# Reading a Nanobody Interface, One Edit at a Time

The target is a thioredoxin-dependent peroxiredoxin from bacteria.

Target sequence: MTTATAAPETTPISLGSIAPDFSLPDSENKQWKLSKFLGKKPVALFFYPLDWSPTCTKENACFSRDLSRFGKCAEVAGISIDSVWSHKAWKTHMGLNHTLLADMQRKVCKAYGLYFPDANISQRATVLIGKNGKIAWVHVEPDITKERDYKELEDQLAKLQ

Starting nanobody, numbered straight along its chain: QVQLAESGGGLVQAGGSLRLSCAASGRTSSILEEGWFRQAPGKERDFVAGIVVAKGITYYADSVKGRFTITRDNYKNTLYLQMDSLKPEDTAVYYCKGDYYDKDKKQFYEVWGQGTLVTVSS

The two are predicted to dock like this:
């Protein structure tokens, strides 16, 4: 029997924890670093499984359309295990406008406890980080194939104002 | 779950060509995209080329544009990377990768091959 050890990489990060810092390339291959935003405004991280899937495309298209609503209150970034080049092509061909970060090595999704090892992808999850650098909210979608509920996100962002 | 196996790596002189193959086998899943990555010693795994199978979209890292061509034979279920004008900087282990959706399990997943070594000597 293969022994599966429950690693921190599959247990979602706790509320109140210090958010692990990271630097990831965006779709223009520029480094995006979390700590540059801490102390200035909240950060919302939108982890999703894979580029090009119908569910992820629909969700990210809605998010791009509504970016001004979320971006007023928080720095916003989508994160998946796809490459910079996949994100660039995906944004171009699907008309996406928001920041997409390439976590190809799975370091960030593992650090946030959002790695799904049986599928080698990220869970679909939302992480809010307050200006104080601490995790303010975490929600992991119980069904990875379902779009997330933006109403709860909006309510949680309002609490961070 | 799909399984991927690369072949075609080897030693080649700078300026030469190689064609890599990646055969897909195992349980059928919907294909979101497939691609090639490479990892040089001491470096992180880098993207090379990708193909969005249903839409026929191909895209390349800047470092290989114009030299490498990704294609797919949907009948043979095999992904190819034609590498021309090879440079010593292209020396790496090349991996194929596929992103899939299993309709029966309602699950997304990603699979990597074992890798094939390409060495380009000057």
């Amino acid at each position: 029997m293969t022994t599966a050890t429950a690693a921190p990489e599959t247990t979602p990060i706790s509320l109140g924890s210090i958010a692990p810092d990271f630097s990831l390339p965006d779709s223009e291959n520029k480094q995006w670093k979390l700590s540059k935003f801490l102390g200035k405004k909240p950060v919302a991280l939108f982890f999703y499984p894979l580029d090009w899937s119908p569910t992820c495309t629909k969700e990210n298209a809605c998010f791009s359309r509504d970016l001004s609503r979320f971006g007023k209150c928080a720095e916003v970034a989508g994160i998946s295990i796809d490459s910079v080049w996949s994100h660039k092509a995906w944004k171009t061909h699907m008309g996406l406008n928001h920041t997409l970060l390439a976590d190809m090595q799975r370091k960030v999704c593992k650090a946030y406890g959002l790695y799904f090892p049986d599928a080698n992808i990220s869970q679909r999850a939302t992480v809010l980080i307050g200006k104080n650098g601490k995790i303010a909210w975490v929600h992991v979608e119980p069904d990875i194939t379902k779009e997330r509920d933006y109403k709860e996100l909006e309510d949680q962002l309002a609490k961070l104002q | 779950q799909v399984q991927l196996a690369e072949s075609g790596g080897g030693l080649v002189q700078a300026g030469g060509s190689l064609r890599l193959s990646c055969a897909a086998s195992g349980r059928t899943s919907s294909i979101l995209e497939e691609g090639w990555f490479r990892q040089a010693p001491g470096k992180e795994r880098d993207f090379v080329a990708g193909i969005v199978v249903a839409k026929g979209i191909t895209y390349y890292a800047d470092s290989v544009k114009g030299r490498f061509t990704i294609t797919r034979d949907n009948y043979k279920n095999t992904l190819y990377l034609q590498m021309d004008s090879l440079k010593p900087e292209d020396t790496a282990v090349y991996y194929c990768k596929g992103d899939y959706y299993d309709k029966d399990k309602k699950q997304f997943y990603e699979v990597w091959g074992q890798g094939t070594l390409v060495t380009v000597s000057s």

Every structure and every binding outcome here is computed, not measured, so read each one as a prediction.

## Step 1: Y59R + Y100S + Y109F + E110N

Q: In CDR2, Y59 lies against the target's W85, S86 and A89 and hydrogen-bonds to S86. In CDR3, Y109 rests on the target's A119, E110 forms a salt bridge with R106 and a backbone hydrogen bond with A119, and Y100 has no steady contact. Real talk, is this set of edits bad news for predicted binding?

A: Yes, predicted binding suffers badly. The model finds no placement it trusts, so new contacts can't be read. Losing E110's negative charge beside R106 may contribute, but the four edits can't be separated. The starting design remains the working design.

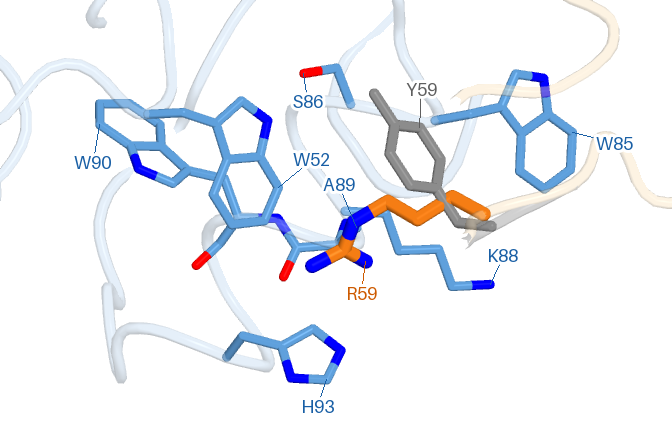
Close-up of Y59R laid onto the earlier design's pose, with the old side chain gray, the new one orange and target residues including W85, S86 and A89 blue. Each close-up shows one of several predicted models, with close polar atoms joined by dashes; only those that persist from model to model count as bonds in the text.

## Step 2: Y109K

Q: Y109, in CDR3, rests on the target's A119. Say whether Y109K raises predicted binding.

A: It doesn't; it lowers it. K109 only grazes the target's D118 and A119. Nearby, E110 gains contact with N120, including a hydrogen bond, but E33 loses its hydrogen bond to the target's W52, and K55 and D62 each lose a packing contact. The likely cost is the tyrosine ring's broader contact. The edit is dropped.

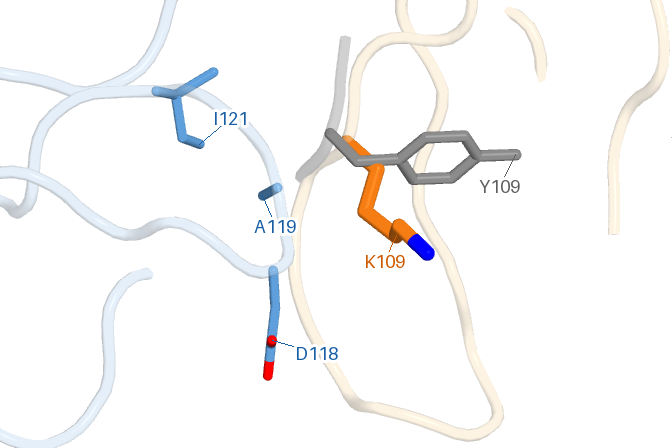
Close-up of Y109K with the target's D118, A119 and I121.

## Step 3: E110Y

Q: E110, in CDR3, pairs its negative charge with the target's R106, and its backbone hydrogen-bonds with A119. Is the E110Y variant going to bind the target worse, by prediction?

A: Yes, much worse. The modelled complex loses its reliable placement. This edit stands alone, so the fall belongs to it, and the probable reason is that tyrosine has no negative charge to offer R106. The working design keeps E110.

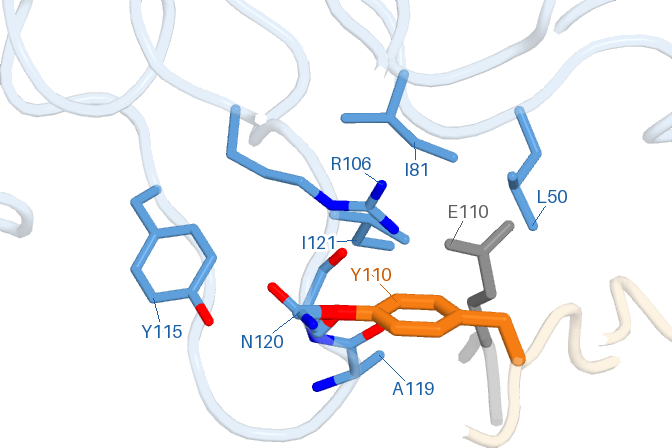
Close-up of E110Y with target residues including R106, A119 and N120.

## Step 4: Y59N + Y100M + Y101R + Y109A

Q: Y59 covers the target's W85, S86 and A89, with a hydrogen bond to S86. Y109 rests on A119, Y101 only brushes T145, and Y100 has no steady contact. Real talk, are these edits bad news for predicted binding?

A: Yes, predicted binding drops sharply, and the model can't settle the binder on the target. Y59N and Y109A both replace a large ring with something much smaller, which may strip away packing, though no single edit can be blamed. None is kept.

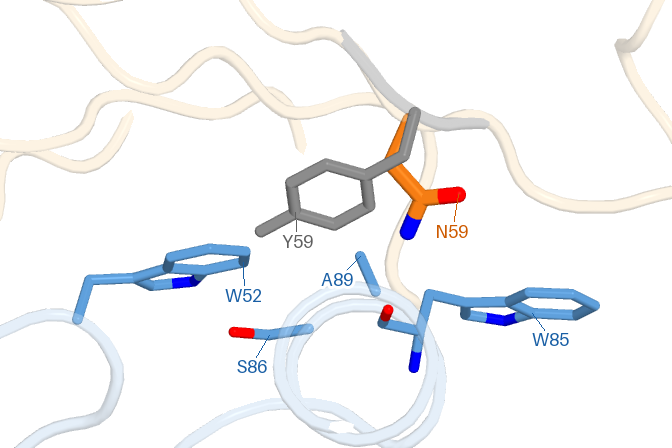
Close-up of Y59N laid onto the earlier design's pose, with the target's W52, W85, S86 and A89.

## Step 5: F108Y

Q: F108, in CDR3, sits against the target's P49, L50, S53 and T145. Say whether F108Y raises predicted binding.

A: It does. Y108 keeps its contact with the target's L50, S53 and T145, gives up P49, and gains a hydrogen bond to T55. The likely benefit is an aromatic ring retained with a polar group added. F108Y joins the working design.

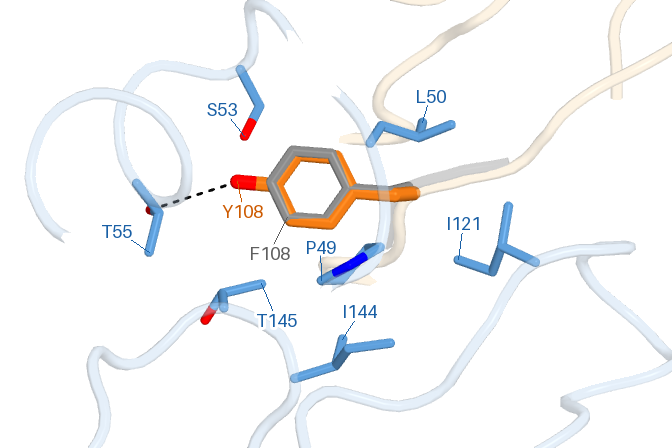
Close-up of F108Y with target residues including L50, S53, T55 and T145.

## Step 6: E33H + K106Y + Y108D + Y109V

Q: E33, in CDR1, touches and hydrogen-bonds to the target's W52 but sits near D82, a like charge. In CDR3, K106 skims I144 and T145, Y108 holds the contacts just described, and Y109 rests on A119. Is this variant going to bind the target worse, by prediction?

A: Yes, far worse, with no dependable placement. Y108D swaps a ring for a small charged group beside L50, a plausible penalty, but the edits arrive together. The working design is unchanged.

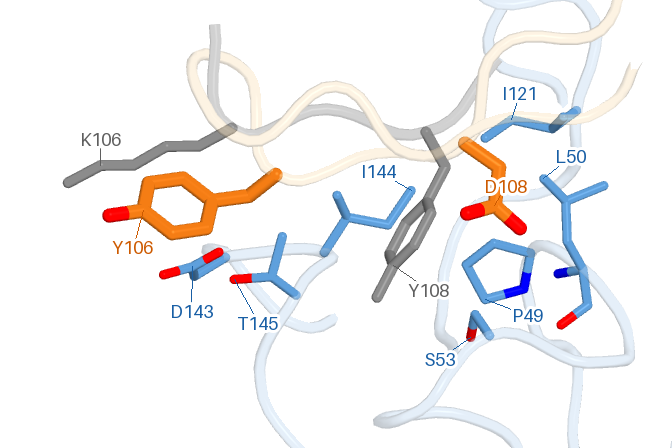
Close-up of K106Y and Y108D laid onto the earlier design's pose, with target residues including L50, S53, I144 and T145.

## Step 7: L32W + E33R + E34M + V52I

Q: In CDR1, L32 sits against the target's L50 and S53, E33 touches W52 close to D82, and E34 has no steady contact. In CDR2, V52 rests on the target's W52. Real talk, is this set bad news for predicted binding?

A: No, good news: predicted binding rises. W32 now reaches the target's L50, W52 and S53; R33 forms a salt bridge with D82 and a hydrogen bond to the backbone of D51; I52 still covers W52; M34 touches nothing steadily. E110 also gains contact with N120, while Y59 loses its hydrogen bond to S86. Replacing a like charge near D82 with an opposite one probably helps, though the edits aren't separated. All four are carried forward.

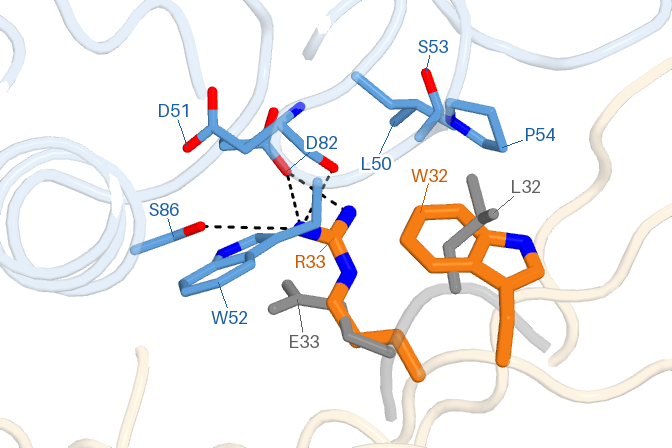
Close-up of L32W and E33R with target residues including L50, D51, W52 and D82.

## Step 8: R33W + I52N + Y109F + E110N

Q: R33 bonds to the target's D51 and D82, and I52 covers W52. Y109 rests on D118 and A119, while E110 pairs with R106 and contacts N120. Say whether this set raises predicted binding.

A: It doesn't; it lowers it greatly. The binder moves to a different pose: W33 meets the target's A158 and K159, N52 contacts and hydrogen-bonds to D155, F109 meets K72, and N110 just grazes C73. Removing both charged partners, R33 and E110, may loosen the original pose. All four edits are dropped.

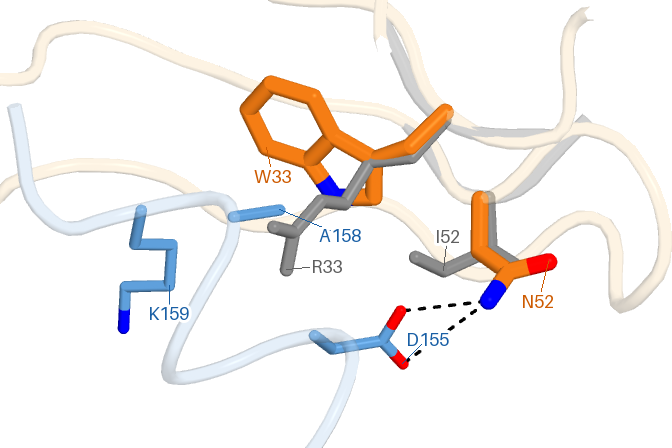
Close-up of R33W and I52N in the new pose with the old binder laid onto it, showing the target's D155, A158 and K159.

## Step 9: W32E + R33V + Y109H + E110D

Q: W32 sits against the target's L50, W52 and S53. R33, Y109 and E110 hold the same contacts as before step 8. Is this variant going to bind the target worse, by prediction?

A: Yes, much worse, and the model commits to no pose. Valine can't form R33's salt bridge with D82, which may be one cost among four unseparated changes. The working design stands.

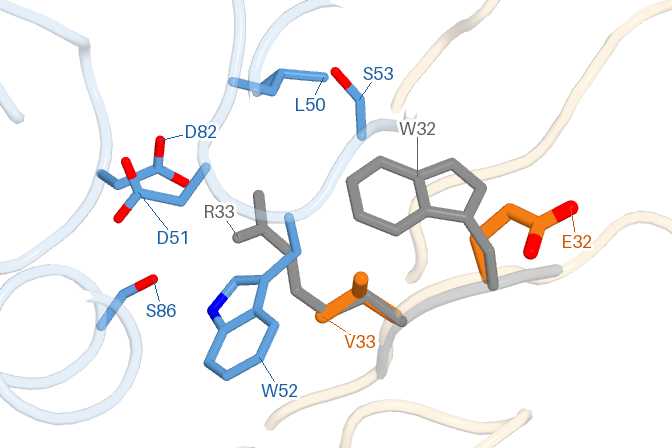
Close-up of W32E and R33V laid onto the earlier design's pose, with target residues including L50, W52 and D82.

## Step 10: R33L + I57M + Q107M + Y109H

Q: R33 bonds to the target's D51 and D82; I57, in CDR2, touches W52 and H93; Q107, in CDR3, rests on F116; Y109 meets D118 and A119. Real talk, are these edits bad news for predicted binding?

A: Yes, predicted binding falls steeply and the placement becomes unreliable. R33L again removes the positive charge facing D82, a possible factor, but the combination hides each edit's share. Nothing is kept.

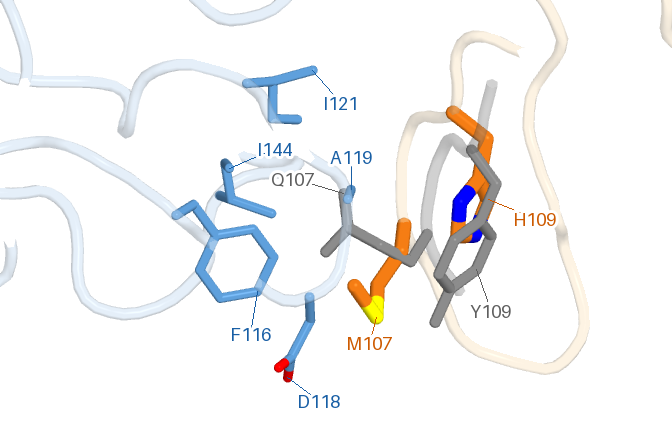
Close-up of Q107M and Y109H with target residues including F116, D118 and A119.

## Step 11: W32L + R33E + V53I + Y108F

Q: W32 covers the target's L50, W52 and S53, R33 bonds to D51 and D82, and Y108 rests on L50 and S53. V53, in CDR2, has no steady contact. Say whether this set raises predicted binding.

A: It doesn't; it lowers it by a wide margin, leaving no trustworthy pose. R33E puts a negative charge back near the target's D82, a likely but unisolated problem. The working design keeps its residues.

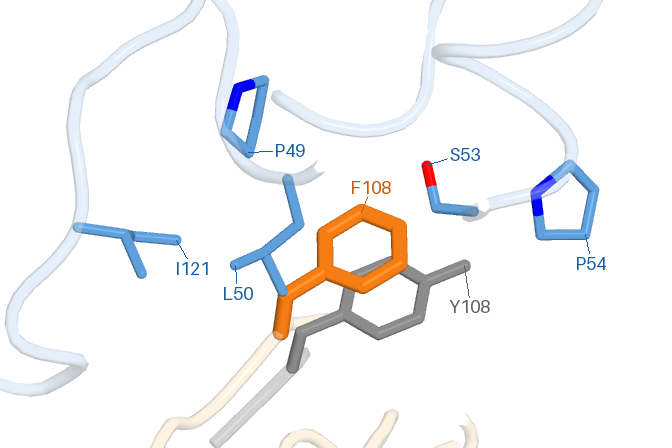
Close-up of Y108F with target residues including P49, L50 and S53.

## Step 12: I52F + K106T

Q: I52, in CDR2, rests on the target's W52, and K106, in CDR3, lightly touches T145. Is this variant going to bind the target worse, by prediction?

A: Yes, far worse, with the binder's position left uncertain. Phenylalanine may be too bulky at position 52, but K106T changes alongside it. Both edits are dropped.

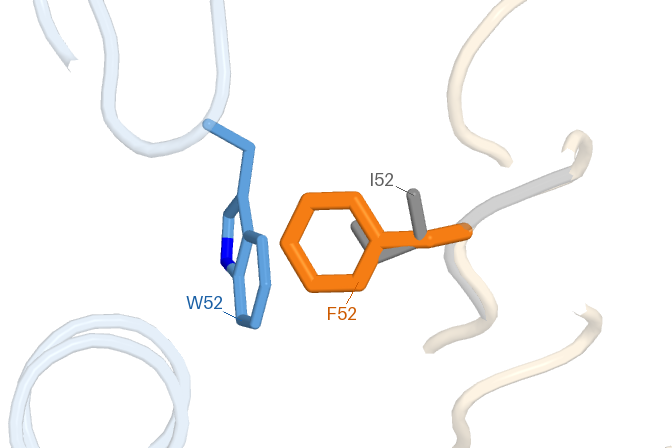
Close-up of I52F laid onto the earlier design's pose, with the target's W52.

## Step 13: R33W + I52Y + I57L + E110R

Q: R33 bonds to the target's D51 and D82, I52 covers W52, I57 touches W52 and H93, and E110 pairs with R106 and contacts N120. Real talk, is this set bad news for predicted binding?

A: Yes, predicted binding collapses, and no pose can be relied on. E110R sets positive against positive at the target's R106, a probable penalty, though not a proven sole cause. The set is discarded.

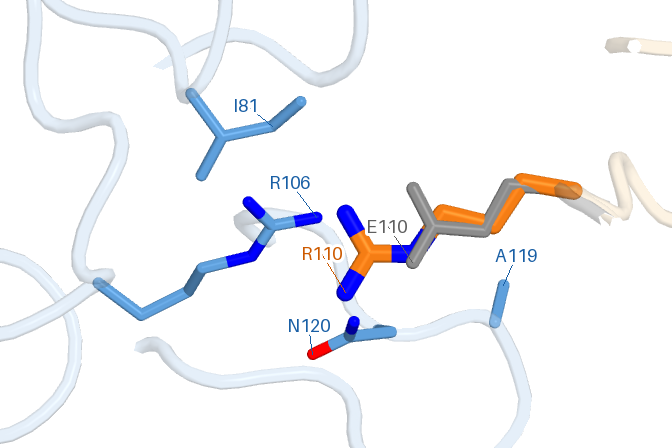
Close-up of E110R laid onto the earlier design's pose, with the target's I81, R106, A119 and N120.

## Step 14: I52Y

Q: I52 rests on the target's W52. Say whether I52Y, made alone, raises predicted binding.

A: It doesn't; it lowers it severely, and the model loses confidence in where the binder sits. With nothing else changed, the fall belongs to this edit. Tyrosine's larger, more polar side chain probably suits this spot poorly. I52 stays.

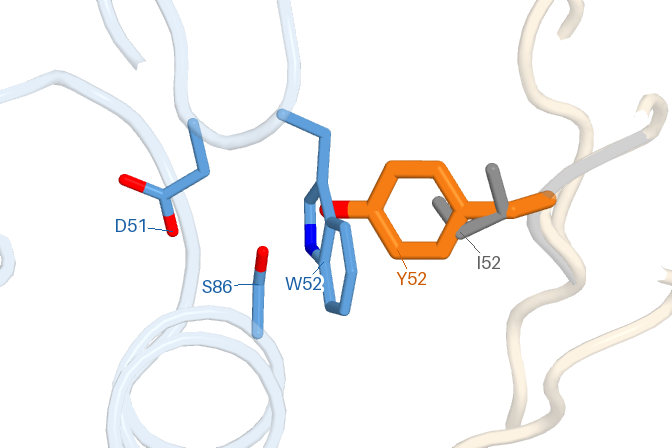
Close-up of I52Y laid onto the earlier design's pose, with the target's D51, W52 and S86.

## Step 15: A54S + Y109K

Q: A54, in CDR2, has no steady contact, and Y109 rests on the target's D118 and A119. Is this variant going to bind the target worse, by prediction?

A: No, better. S54 still makes no steady contact, and K109 only skims D118. Lysine's charge is opposite to D118's, which may help, but the contacts don't really explain the gain. Y109K alone lowers predicted binding in step 2, in a different background, and A54S is never tested alone. Both edits join the working design.

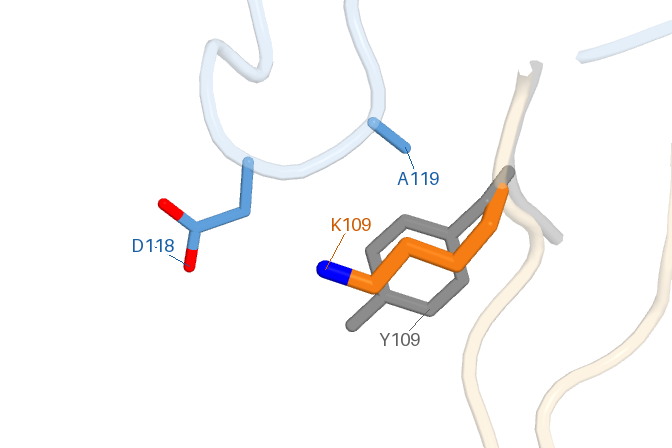
Close-up of Y109K with the target's D118 and A119.

## Step 16: R33W + Y59F + Q107Y + Y108E

Q: R33 forms a salt bridge with the target's D82, Y59 covers W85, S86 and A89, Q107 rests on F116, and Y108 sits against L50 and S53. Real talk, are these edits bad news for predicted binding?

A: Yes, predicted binding drops heavily, without a credible pose. Y108E trades a ring for a charge beside L50, a plausible cost, but the four edits remain entangled. None is carried forward.

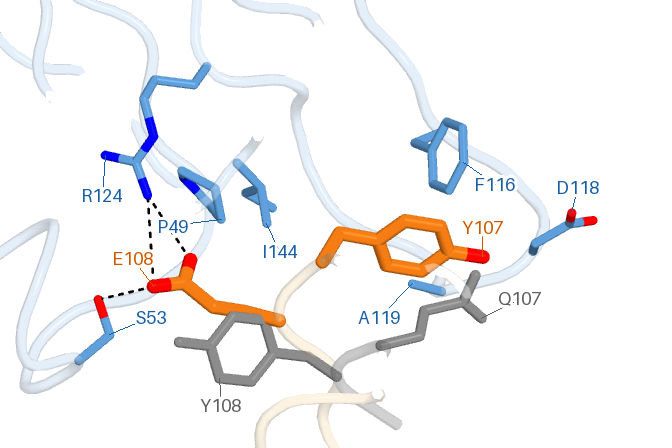
Close-up of Q107Y and Y108E with target residues including S53, F116 and D118.

## Step 17: K55S

Q: K55, in CDR2, makes only slight contact with the target's H93. Say whether K55S raises predicted binding.

A: It doesn't; it lowers it drastically, and the modelled placement is no longer dependable. Serine is shorter and uncharged, but so slight a contact doesn't explain so large a fall. K55 stays.

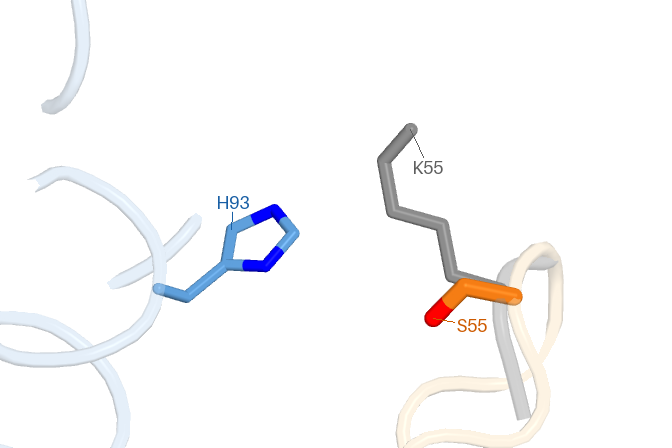
Close-up of K55S laid onto the earlier design's pose, with the target's H93.

## The final design

The best design is the one from step 15, carrying L32W, E33R, E34M, V52I, A54S, F108Y and Y109K. Its predicted binding is far better than the starting design's, and its modelled interface is confident.

Final sequence: QVQLAESGGGLVQAGGSLRLSCAASGRTSSIWRMGWFRQAPGKERDFVAGIIVSKGITYYADSVKGRFTITRDNYKNTLYLQMDSLKPEDTAVYYCKGDYYDKDKKQYKEVWGQGTLVTVSS

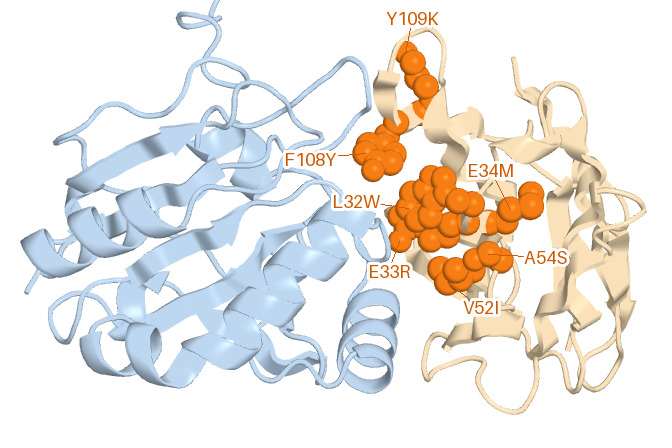
The whole final complex, with the target pale blue, the binder pale orange and the side chains that differ from the start shown as orange spheres.

## What this target wants from a binder

Q: Which positions carry the interface, and what does each need?

A: The predictions favor opposite charges at two places. Position 110 wants a glutamate facing the target's R106; the lone switch to tyrosine fails badly, and N, D and R fail within sets. Position 33 favors arginine facing D82, though its gain comes in a group.

Position 52 favors a compact, greasy side chain against the target's W52: valine and isoleucine both serve, tyrosine alone fails, and phenylalanine and asparagine fail in company. Position 108 favors tyrosine near L50 and S53, with F108Y a gain by itself. Tryptophan at 32 belongs to a winning set, and the framework and Y59 add contacts around W85.

Q: What should a designer avoid?

A: Avoid losing the negative charge at 110, placing a large ring at 52, or trimming K55, even though its contacts look minor. Treat position 109 with caution, since lysine there is predicted to hurt in one background and sits within a gain in another. Finally, be wary of changing several contact residues at once: most such sets here fail, and they can't show which edit is at fault.